A histidine partway along a β-strand marks the binding site on the target, an ACT domain-containing protein. Hydrophobic residues flank it, and the start of a helix lies nearby. All structures and binding outcomes here are computed predictions, and none comes from an experiment.

Target sequence: MSLERIVIMARDEVGVLSHITSILAQANINLQSINTQVNGEHGTIVISTDDTDGALVALADAGYSAVTDDAMLIRLKDEPGALAKIAQRFSDAGINIRSVHIMDRKDGFATITLSTSEEDRPRAEALVESEERM

Starting design, a 73-residue minibinder: SIHYPRVVRISRQFREAAESVLRALREAGYPFEYRRIDRPGGSPFARYYEIRLSSKEIFAFVLEKIFEWFQAN

This is the structural model for those sequences.
């Protein structure tokens, strides 16, 4: 049906992207997109594939931590009210938040994931991009 | 039975935040499901507290309690 995004928490090191690509290739899974973001001591890799369940199994078997979700990974300044501010902006836009994962707090930033309905996802992504530029 | 379609996950390093939320839910008498996830690996994707909630209102309550905890800590 719709393609699910897979979020992988991994350090951005030489060979990590190559390793993930190899894992998927060995499992006969097509990698459709891959993006990376490094945030201090940890990074995130967001992929999409043609076989979400197979990719999760293969990644877990290789020792990677990965989740499937409509989740958006957001880096917020770790200051008073930051989480409430983003939640209020979603509420003001009429976007229901279905899940939140509080991932980490490091180097002055909080890392979270948010998920919404697939219908709301484009508006939610635009909202997050606007918040990051502020 | 009660459906719990809304999820809050809290990385294991924030144990006190998770405990504060659970205490608040119990004091308010709100229904919820709770479990601790411990998969192989040390990342926040593998090890976290999972709280499942039944309504938008209870979900918002939990987010406010997390916000209060981060403000204080």
């Amino acid at each position: 049906m719709s393609l699910e995004r897979i979020v992988i928490m991994a350090r951005d090191e030489v060979g990590v992207l190559s390793h993930i690509t190899s894992i998927l290739a060995q499992a006969n899974i097509n990698l459709q997109s891959i993006n990376t973001q490094v945030n201090g001591e940890h990074g995130t890799i967001v992929i999409s594939t043609d076989d979400t369940d197979g990719a999760l199994v293969a990644l877990a078997d290789a020792g990677y931590s990965a989740v499937t979700d409509d989740a958006m990974l957001i880096r917020l300044k770790d200051e008073p009210g930051a989480l409430a501010k983003i939640a209020q902006r979603f509420s003001d836009a009429g976007i229901n938040i279905r899940s939140v994962h509080i991932m980490d707090r490091k180097d002055g930033f909080a890392t979270i994931t948010l998920s919404t309905s697939e219908e709301d996802r484009p508006r939610a992504e635009a909202l997050v991009e606007s918040e990051e530029r502020m | 039975s009660i459906h719990y379609p809304r999820v809050v996950r809290i990385s294991r390093q924030f144990r006190e935040a998770a405990e504060s939320v659970l205490r608040a839910l119990r004091e308010a008498g709100y229904p919820f499901e709770y479990r601790r996830i411990d998969r192989p690996g040390g990342s926040p994707f593998a090890r976290y507290y999972e709280i499942r909630l039944s309504s938008k209102e209870i979900f918002a309550f939990v987010l406010e309690k997390i916000f209060e905890w981060f403000q204080a800590n």

The binder's first strand pairs with the target's strand, with V7, R9 and S11 making backbone hydrogen bonds along target R98, V100 and I102. Its second helix lays F59, L63, I66, F67 and F70 against the adjoining surface. Each variant is built on the running best, initially this design, and compared with it.

## Variant 1: R9L, W69S, F70E

With R9L, W69S and F70E together, predicted affinity falls. Binder R9 originally rests against target H101, F70 covers target I102 and R105, and W69 grazes that arginine. The variant has no reliable modelled pose. Putting a charge beside I102 may be costly, but the three effects cannot be separated.

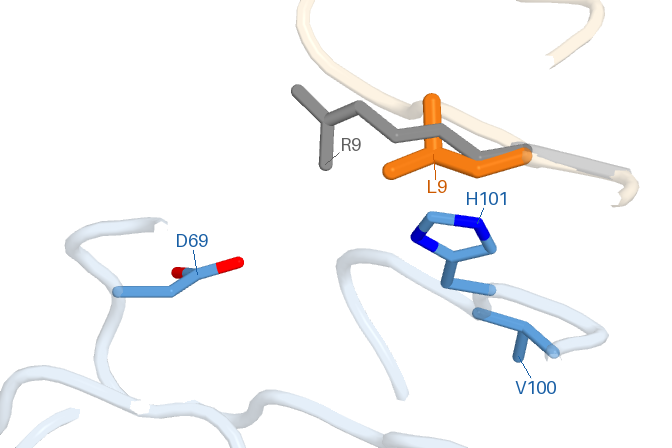
R9L is overlaid on the earlier pose near target D69, V100 and H101, with the old side chain gray, the new one orange and target residues blue. These views use one predicted model apiece and draw its polar contacts as dashes; only those that persist from model to model count as bonds in the text.

## Variant 2: S11Y

S11Y is predicted to bind far worse. The small serine sits in the paired strand, hydrogen-bonding to the backbones of target I102 and M103. The model cannot place the variant with confidence, but a bulky ring plausibly crowds this pairing.

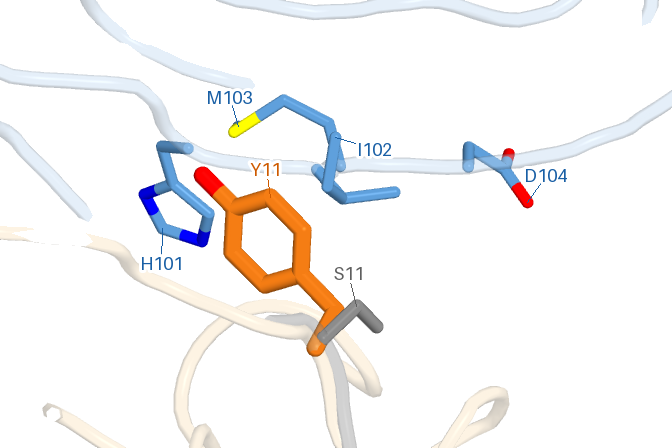
S11Y is overlaid on the earlier pose beside target H101, I102, M103 and D104.

## Variant 3: F14D, Y48Q, Q71R

Combining F14D, Y48Q and Q71R has a strongly negative predicted effect. In the running best, loop residue F14 contacts target I102, D104 and R105, while Y48 meets target H101 and Q71 meets target P80. No dependable pose emerges. Losing two aromatic rings and placing an acid near D104 are both possible causes.

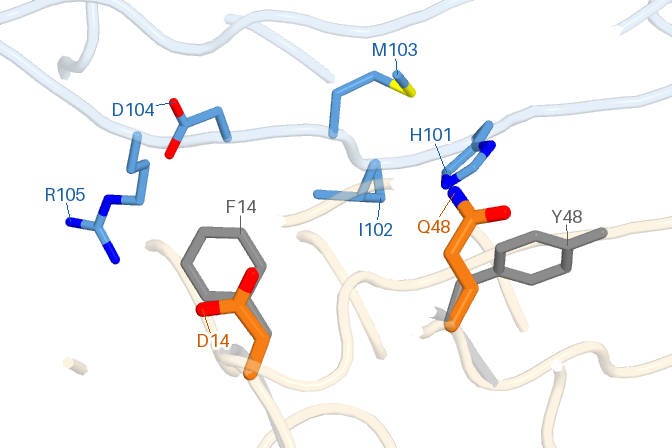
F14D and Y48Q are superimposed on the earlier pose along target H101 to R105.

## Variant 4: R9Q, F45L, F70W

R9Q, F45L and F70W make binding much less likely, by the model. They alter the binder side chains that meet target H101 (R9), M9, S65 and M103 (F45), and I102 and R105 (F70). The resulting arrangement is uncertain, and no single mutation can be blamed.

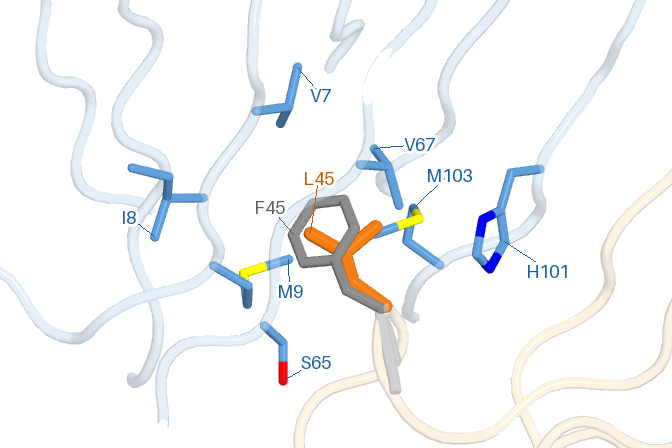
F45L is overlaid on the earlier pose near target M9, S65, H101 and M103.

## Variant 5: I66L

I66L leaves predicted affinity about the same. The helix isoleucine lies against target I102, which leucine only brushes. The binder shifts, and its P44 backbone loses a hydrogen bond to target H101. These changes appear tolerable, but the starting design remains the running best.

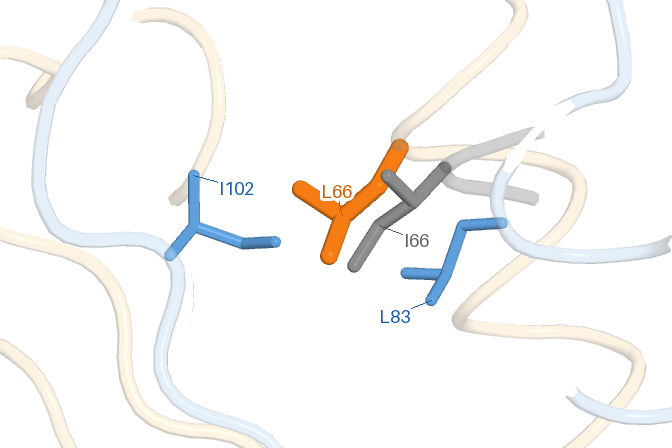
I66L is shown with target L83 and I102.

## Variant 6: S11D

With S11D, predicted affinity rises, and the mutation is carried forward. Aspartate keeps the backbone pairing with target I102 and the contact with M103, but loses serine's hydrogen bond to the M103 backbone. The contacts do not explain the gain, although a compact side chain seems to fit here better than tyrosine.

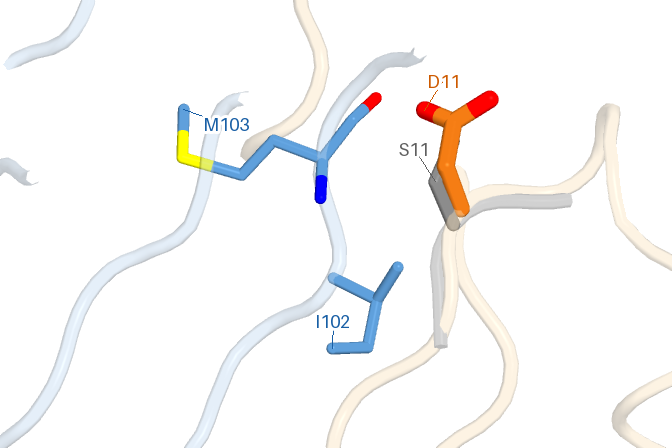
S11D is shown beside target I102 and M103.

## Variant 7: Q13E, F45R, F67D

The variant carrying Q13E, F45R and F67D is predicted to bind far better and becomes the running best. Binder F67 lies against target L83, A84 and A87, whereas D67 contacts G81 and L83 and hydrogen-bonds to the backbone of A82, L83 and A84. The first turn of a helix exposes backbone NH groups, which suit a carboxylate cap.

The pose shifts, bringing binder I66 against target L83. E13 gives up glutamine's hydrogen bonds to target M103 and D104, and R45 keeps target M103 while leaving S65 and H101. Helix capping is a plausible source of the gain, but F67D is not tested alone.

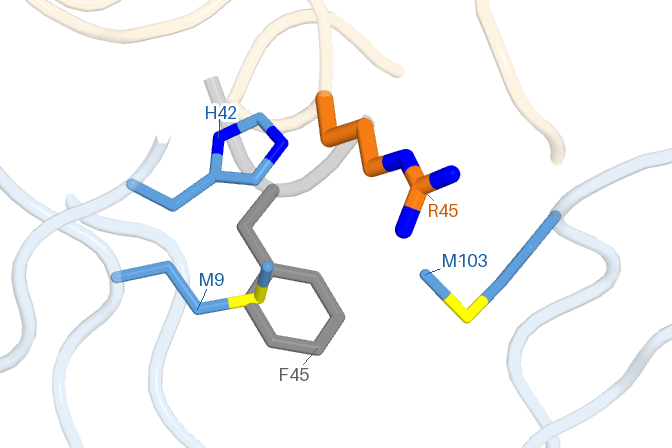
F45R is shown near target M9, H42 and M103, with the old binder laid onto the new pose.

## Variant 8: R35E

R35E has essentially no predicted effect and is not kept. On the binder's second strand, arginine forms a salt bridge with target D61 and a hydrogen bond to the A60 backbone. Glutamate loses both as the pose shifts, suggesting that these peripheral contacts contribute little.

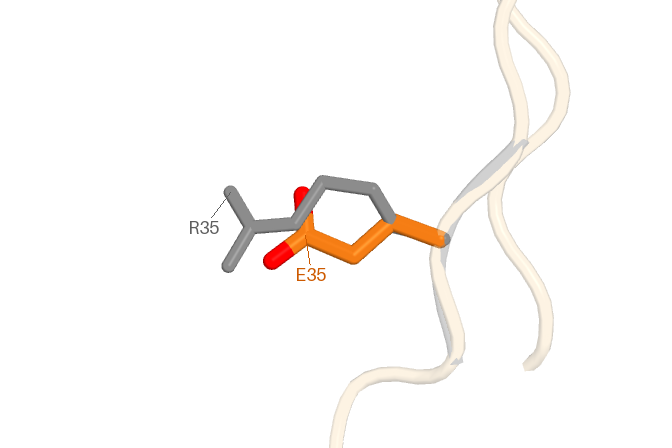
R35E is shown with the old binder laid onto the new pose and no target residue close enough to draw.

## Variant 9: N73Y

N73Y lowers predicted affinity. The binder's terminal asparagine only skims target R105, while the tyrosine hydrogen-bonds to it through its backbone in a shifted pose. The added bond does not account for the decline.

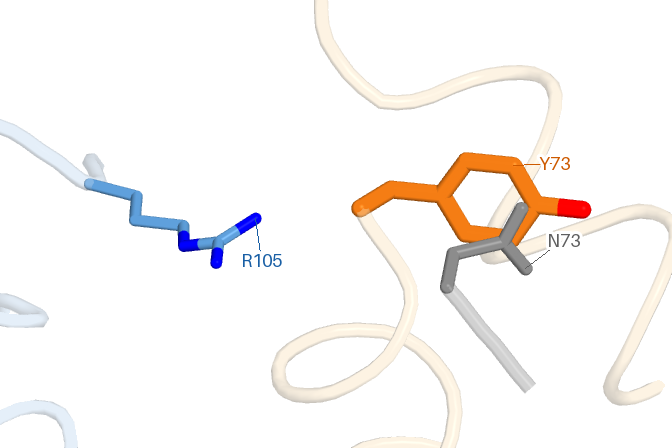
N73Y is shown beside target R105.

## Variant 10: P5W, S43N, R45T

Together, P5W, S43N and R45T have a negative predicted effect. All lie in binder loops. W5, like proline, hardly reaches target R98, and N43 gains a glancing contact with target Y64. As the binder shifts, T45 trades arginine's contact with target M103 for faint ones with G63 and Y64. Uncovering M103 may contribute, though that change is not isolated.

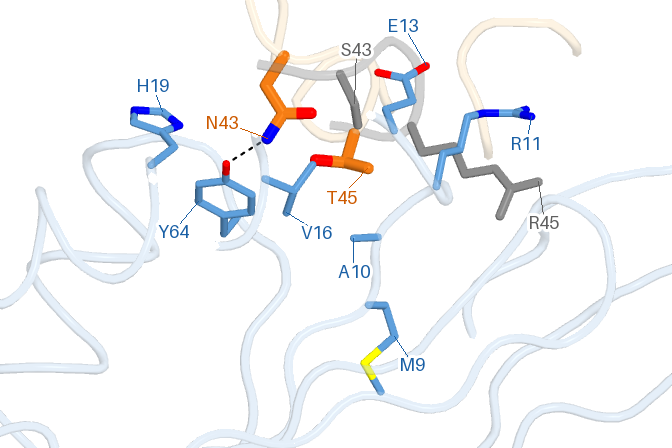
R45T and S43N appear near target M9, R11 and Y64, with the old binder laid onto the new pose.

## Variant 11: W69R

After W69R, predicted affinity falls sharply. The tryptophan makes only marginal contact with target R105, and the variant cannot be placed reliably. Arginine might repel R105, or the ring might support the binder's own fold. The latter would also fit the decline in the variant containing W69S.

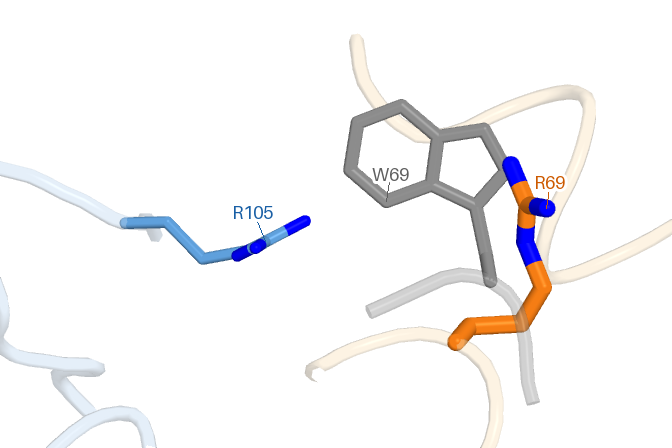
W69R is shown with target R105.

## Variant 12: D11E

D11E is predicted to bind about equally well, so D11 stays. Glutamate preserves the pairing with target I102 and the contact with M103, and adds a hydrogen bond to H101 in a shifted pose. Either acid appears to suit this position.

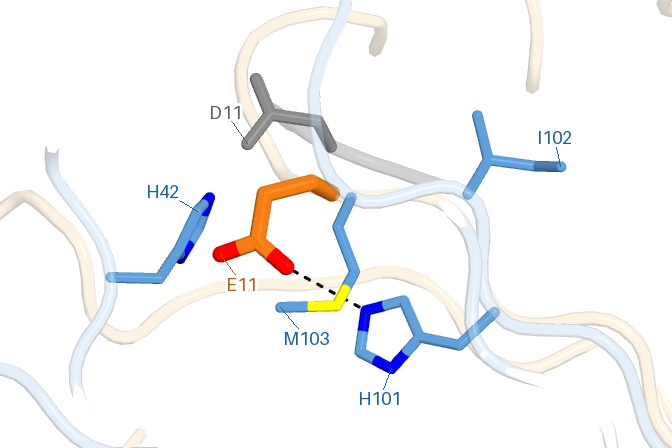
D11E is shown with target H42, H101, I102 and M103.

## Variant 13: F59L

F59L makes binding more likely, by the model, and joins the running best. On the second helix, phenylalanine contacts target I97 and V100, while leucine retains only I97. The smaller hydrophobic side chain may fit more comfortably, although the contacts alone do not show why.

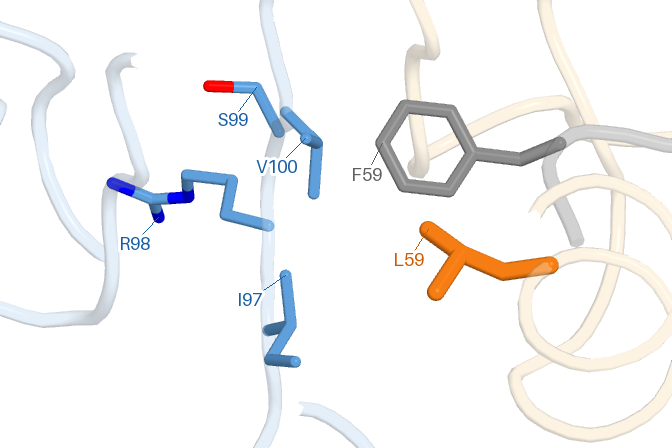
F59L is shown against target I97, R98, S99 and V100.

## Variant 14: R39L

The predicted effect of R39L is neutral, and the running best is unchanged. The loop arginine has no lasting contact with the target, whereas leucine settles against target S65. A small polar partner probably offers leucine little hydrophobic burial.

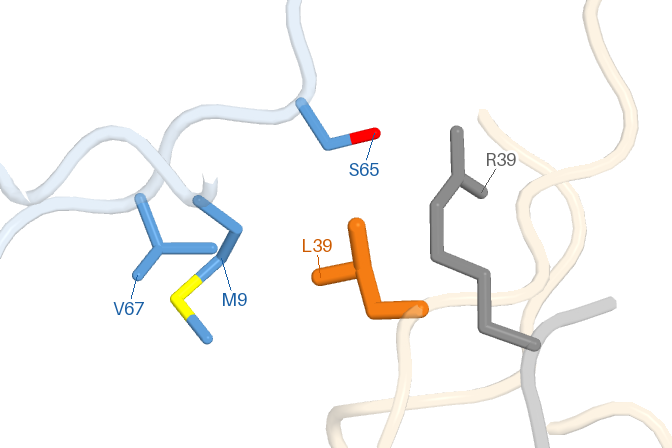
R39L appears near target M9, S65 and V67, with the old binder laid onto the new pose.

## Variant 15: R6L, R52Y, D67L

With R6L, R52Y and D67L, the design is predicted to bind much worse. Binder R6 hydrogen-bonds to the backbone of target I97, and D67 to that of target L83 and A84, while R52 has no stable partner on the target. Leucine side chains cannot make such bonds. The result fits a role for the helix cap, but the mutations are confounded and the pose is unresolved.

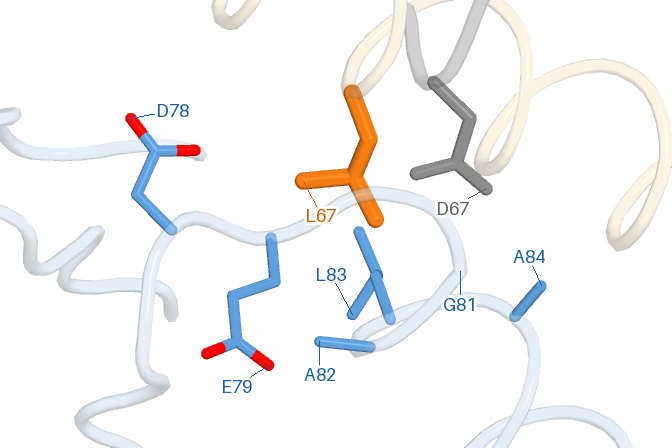
D67L is shown near target G81, A82, L83 and A84.

## Variant 16: E50L

E50L causes a large fall in predicted affinity. This third-strand glutamate has no persistent target contact, and leucine merely grazes target A60. Elsewhere, binder R45 and Y48 both lose contact with target H101, while I66 gains target I102. The cost may therefore be indirect, arising from poorer packing around the histidine.

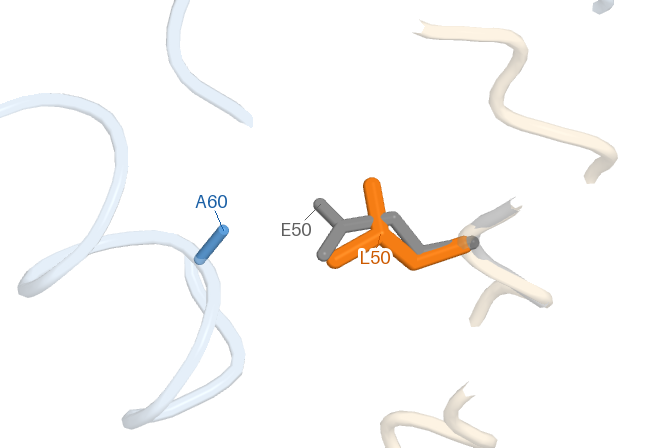
E50L appears beside target A60, with the old binder laid onto the new pose.

## Variant 17: R9Q, F14W, N73K

R9Q, F14W and N73K leave the design far less likely to bind, by the model. Beforehand, binder R9 lies along target H101, F14 meets target D104 and R105, and N73 brushes R105. No trustworthy pose results. Every variant replacing R9 fares worse, but each carries other mutations too.

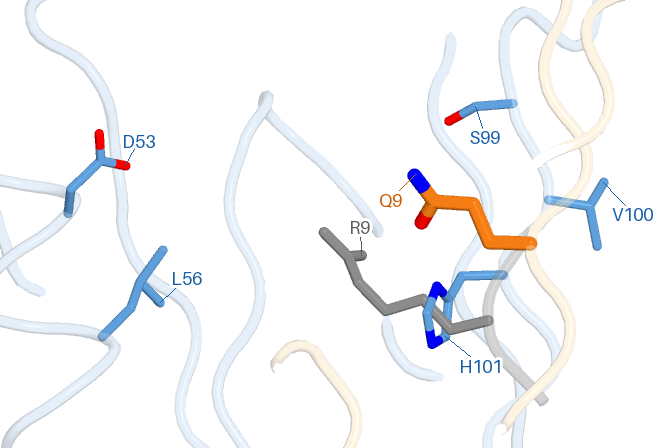
R9Q is shown with target D53, L56, S99, V100 and H101.

## Variant 18: F14Y

For F14Y, the predicted effect is negative. Phenylalanine rests against target D104 and R105. Tyrosine keeps the D104 contact but exchanges packing against R105 for a hydrogen bond to its backbone. Binder E13 also ceases to sit near the like-charged D104. These apparent benefits may not repay the lost packing or the cost of stripping water from the hydroxyl.

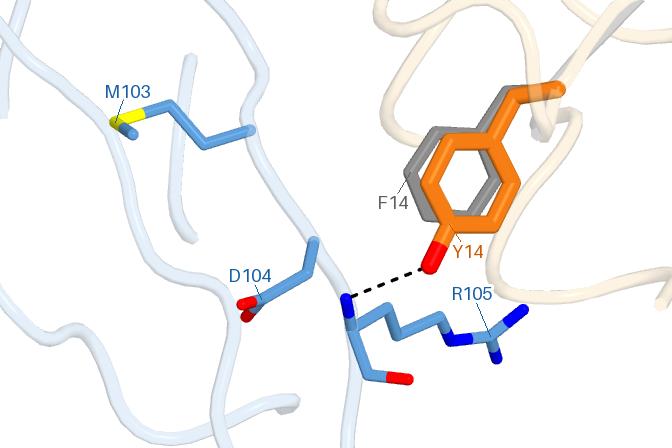
F14Y appears with target M103, D104 and R105, with the old binder laid onto the new pose.

## Variant 19: F70Q

F70Q sends predicted affinity down steeply. Phenylalanine covers target I102 and R105, and its backbone hydrogen-bonds to R105. Glutamine retains only the packing against R105. Binder R45 leaves target H101 and forms a salt bridge with D104, binder I66 reaches target I102, and binder E13 no longer lies near D104. These adjustments apparently cannot replace a hydrophobic ring over I102.

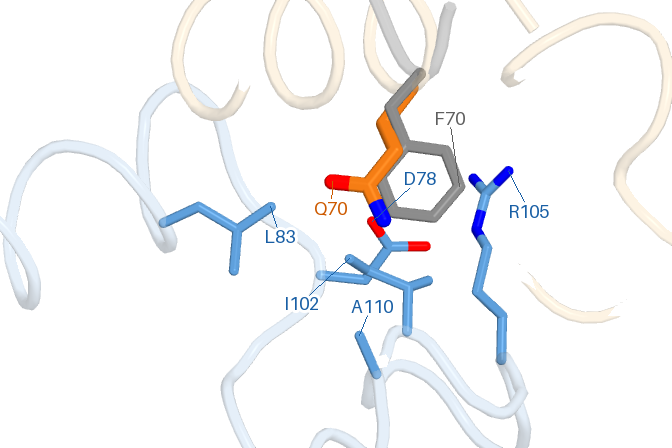
F70Q is shown among target D78, L83, I102, R105 and A110.

## The resulting design

The overall best is variant 13, which carries S11D, Q13E, F45R, F59L and F67D. It is predicted to bind far better than the starting design, and its interface is modelled with confidence.

Final sequence: SIHYPRVVRIDREFREAAESVLRALREAGYPFEYRRIDRPGGSPRARYYEIRLSSKEILAFVLEKIDEWFQAN

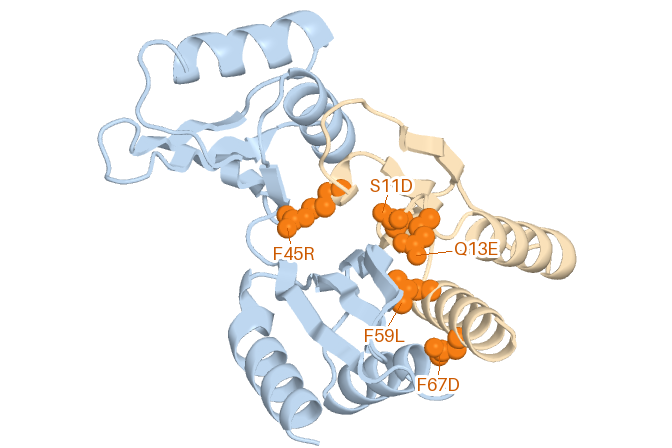
The final complex shows the target in pale blue and the binder in pale orange, with side chains that differ from the start as orange spheres.

## What the target wants

The predictions favor a binder that pairs its backbone with target R98, V100 and I102 through positions 7, 9 and 11. Position 11 suits aspartate or glutamate, but not tyrosine. Binder R9, R45 and Y48 surround target H101 with long or aromatic side chains, an arrangement that seems worth preserving, though none is mutated alone.

On the second helix, the favored design places aliphatic L59, L63 and I66 against the surface formed by target I97, V100 and L83. Binder D67 caps the target helix, with support coming only from combined mutations. Near target R105, the predictions prefer phenylalanine at binder positions 14 and 70, where more polar replacements fare worse.

They also argue against W69R, E50L and N73Y, even though the original residues make little or no contact with the target. Added hydrogen bonds at positions 11, 14 and 73 bring no predicted gain, so keeping the strand pairing and the packing around it appears to matter more than collecting new contacts.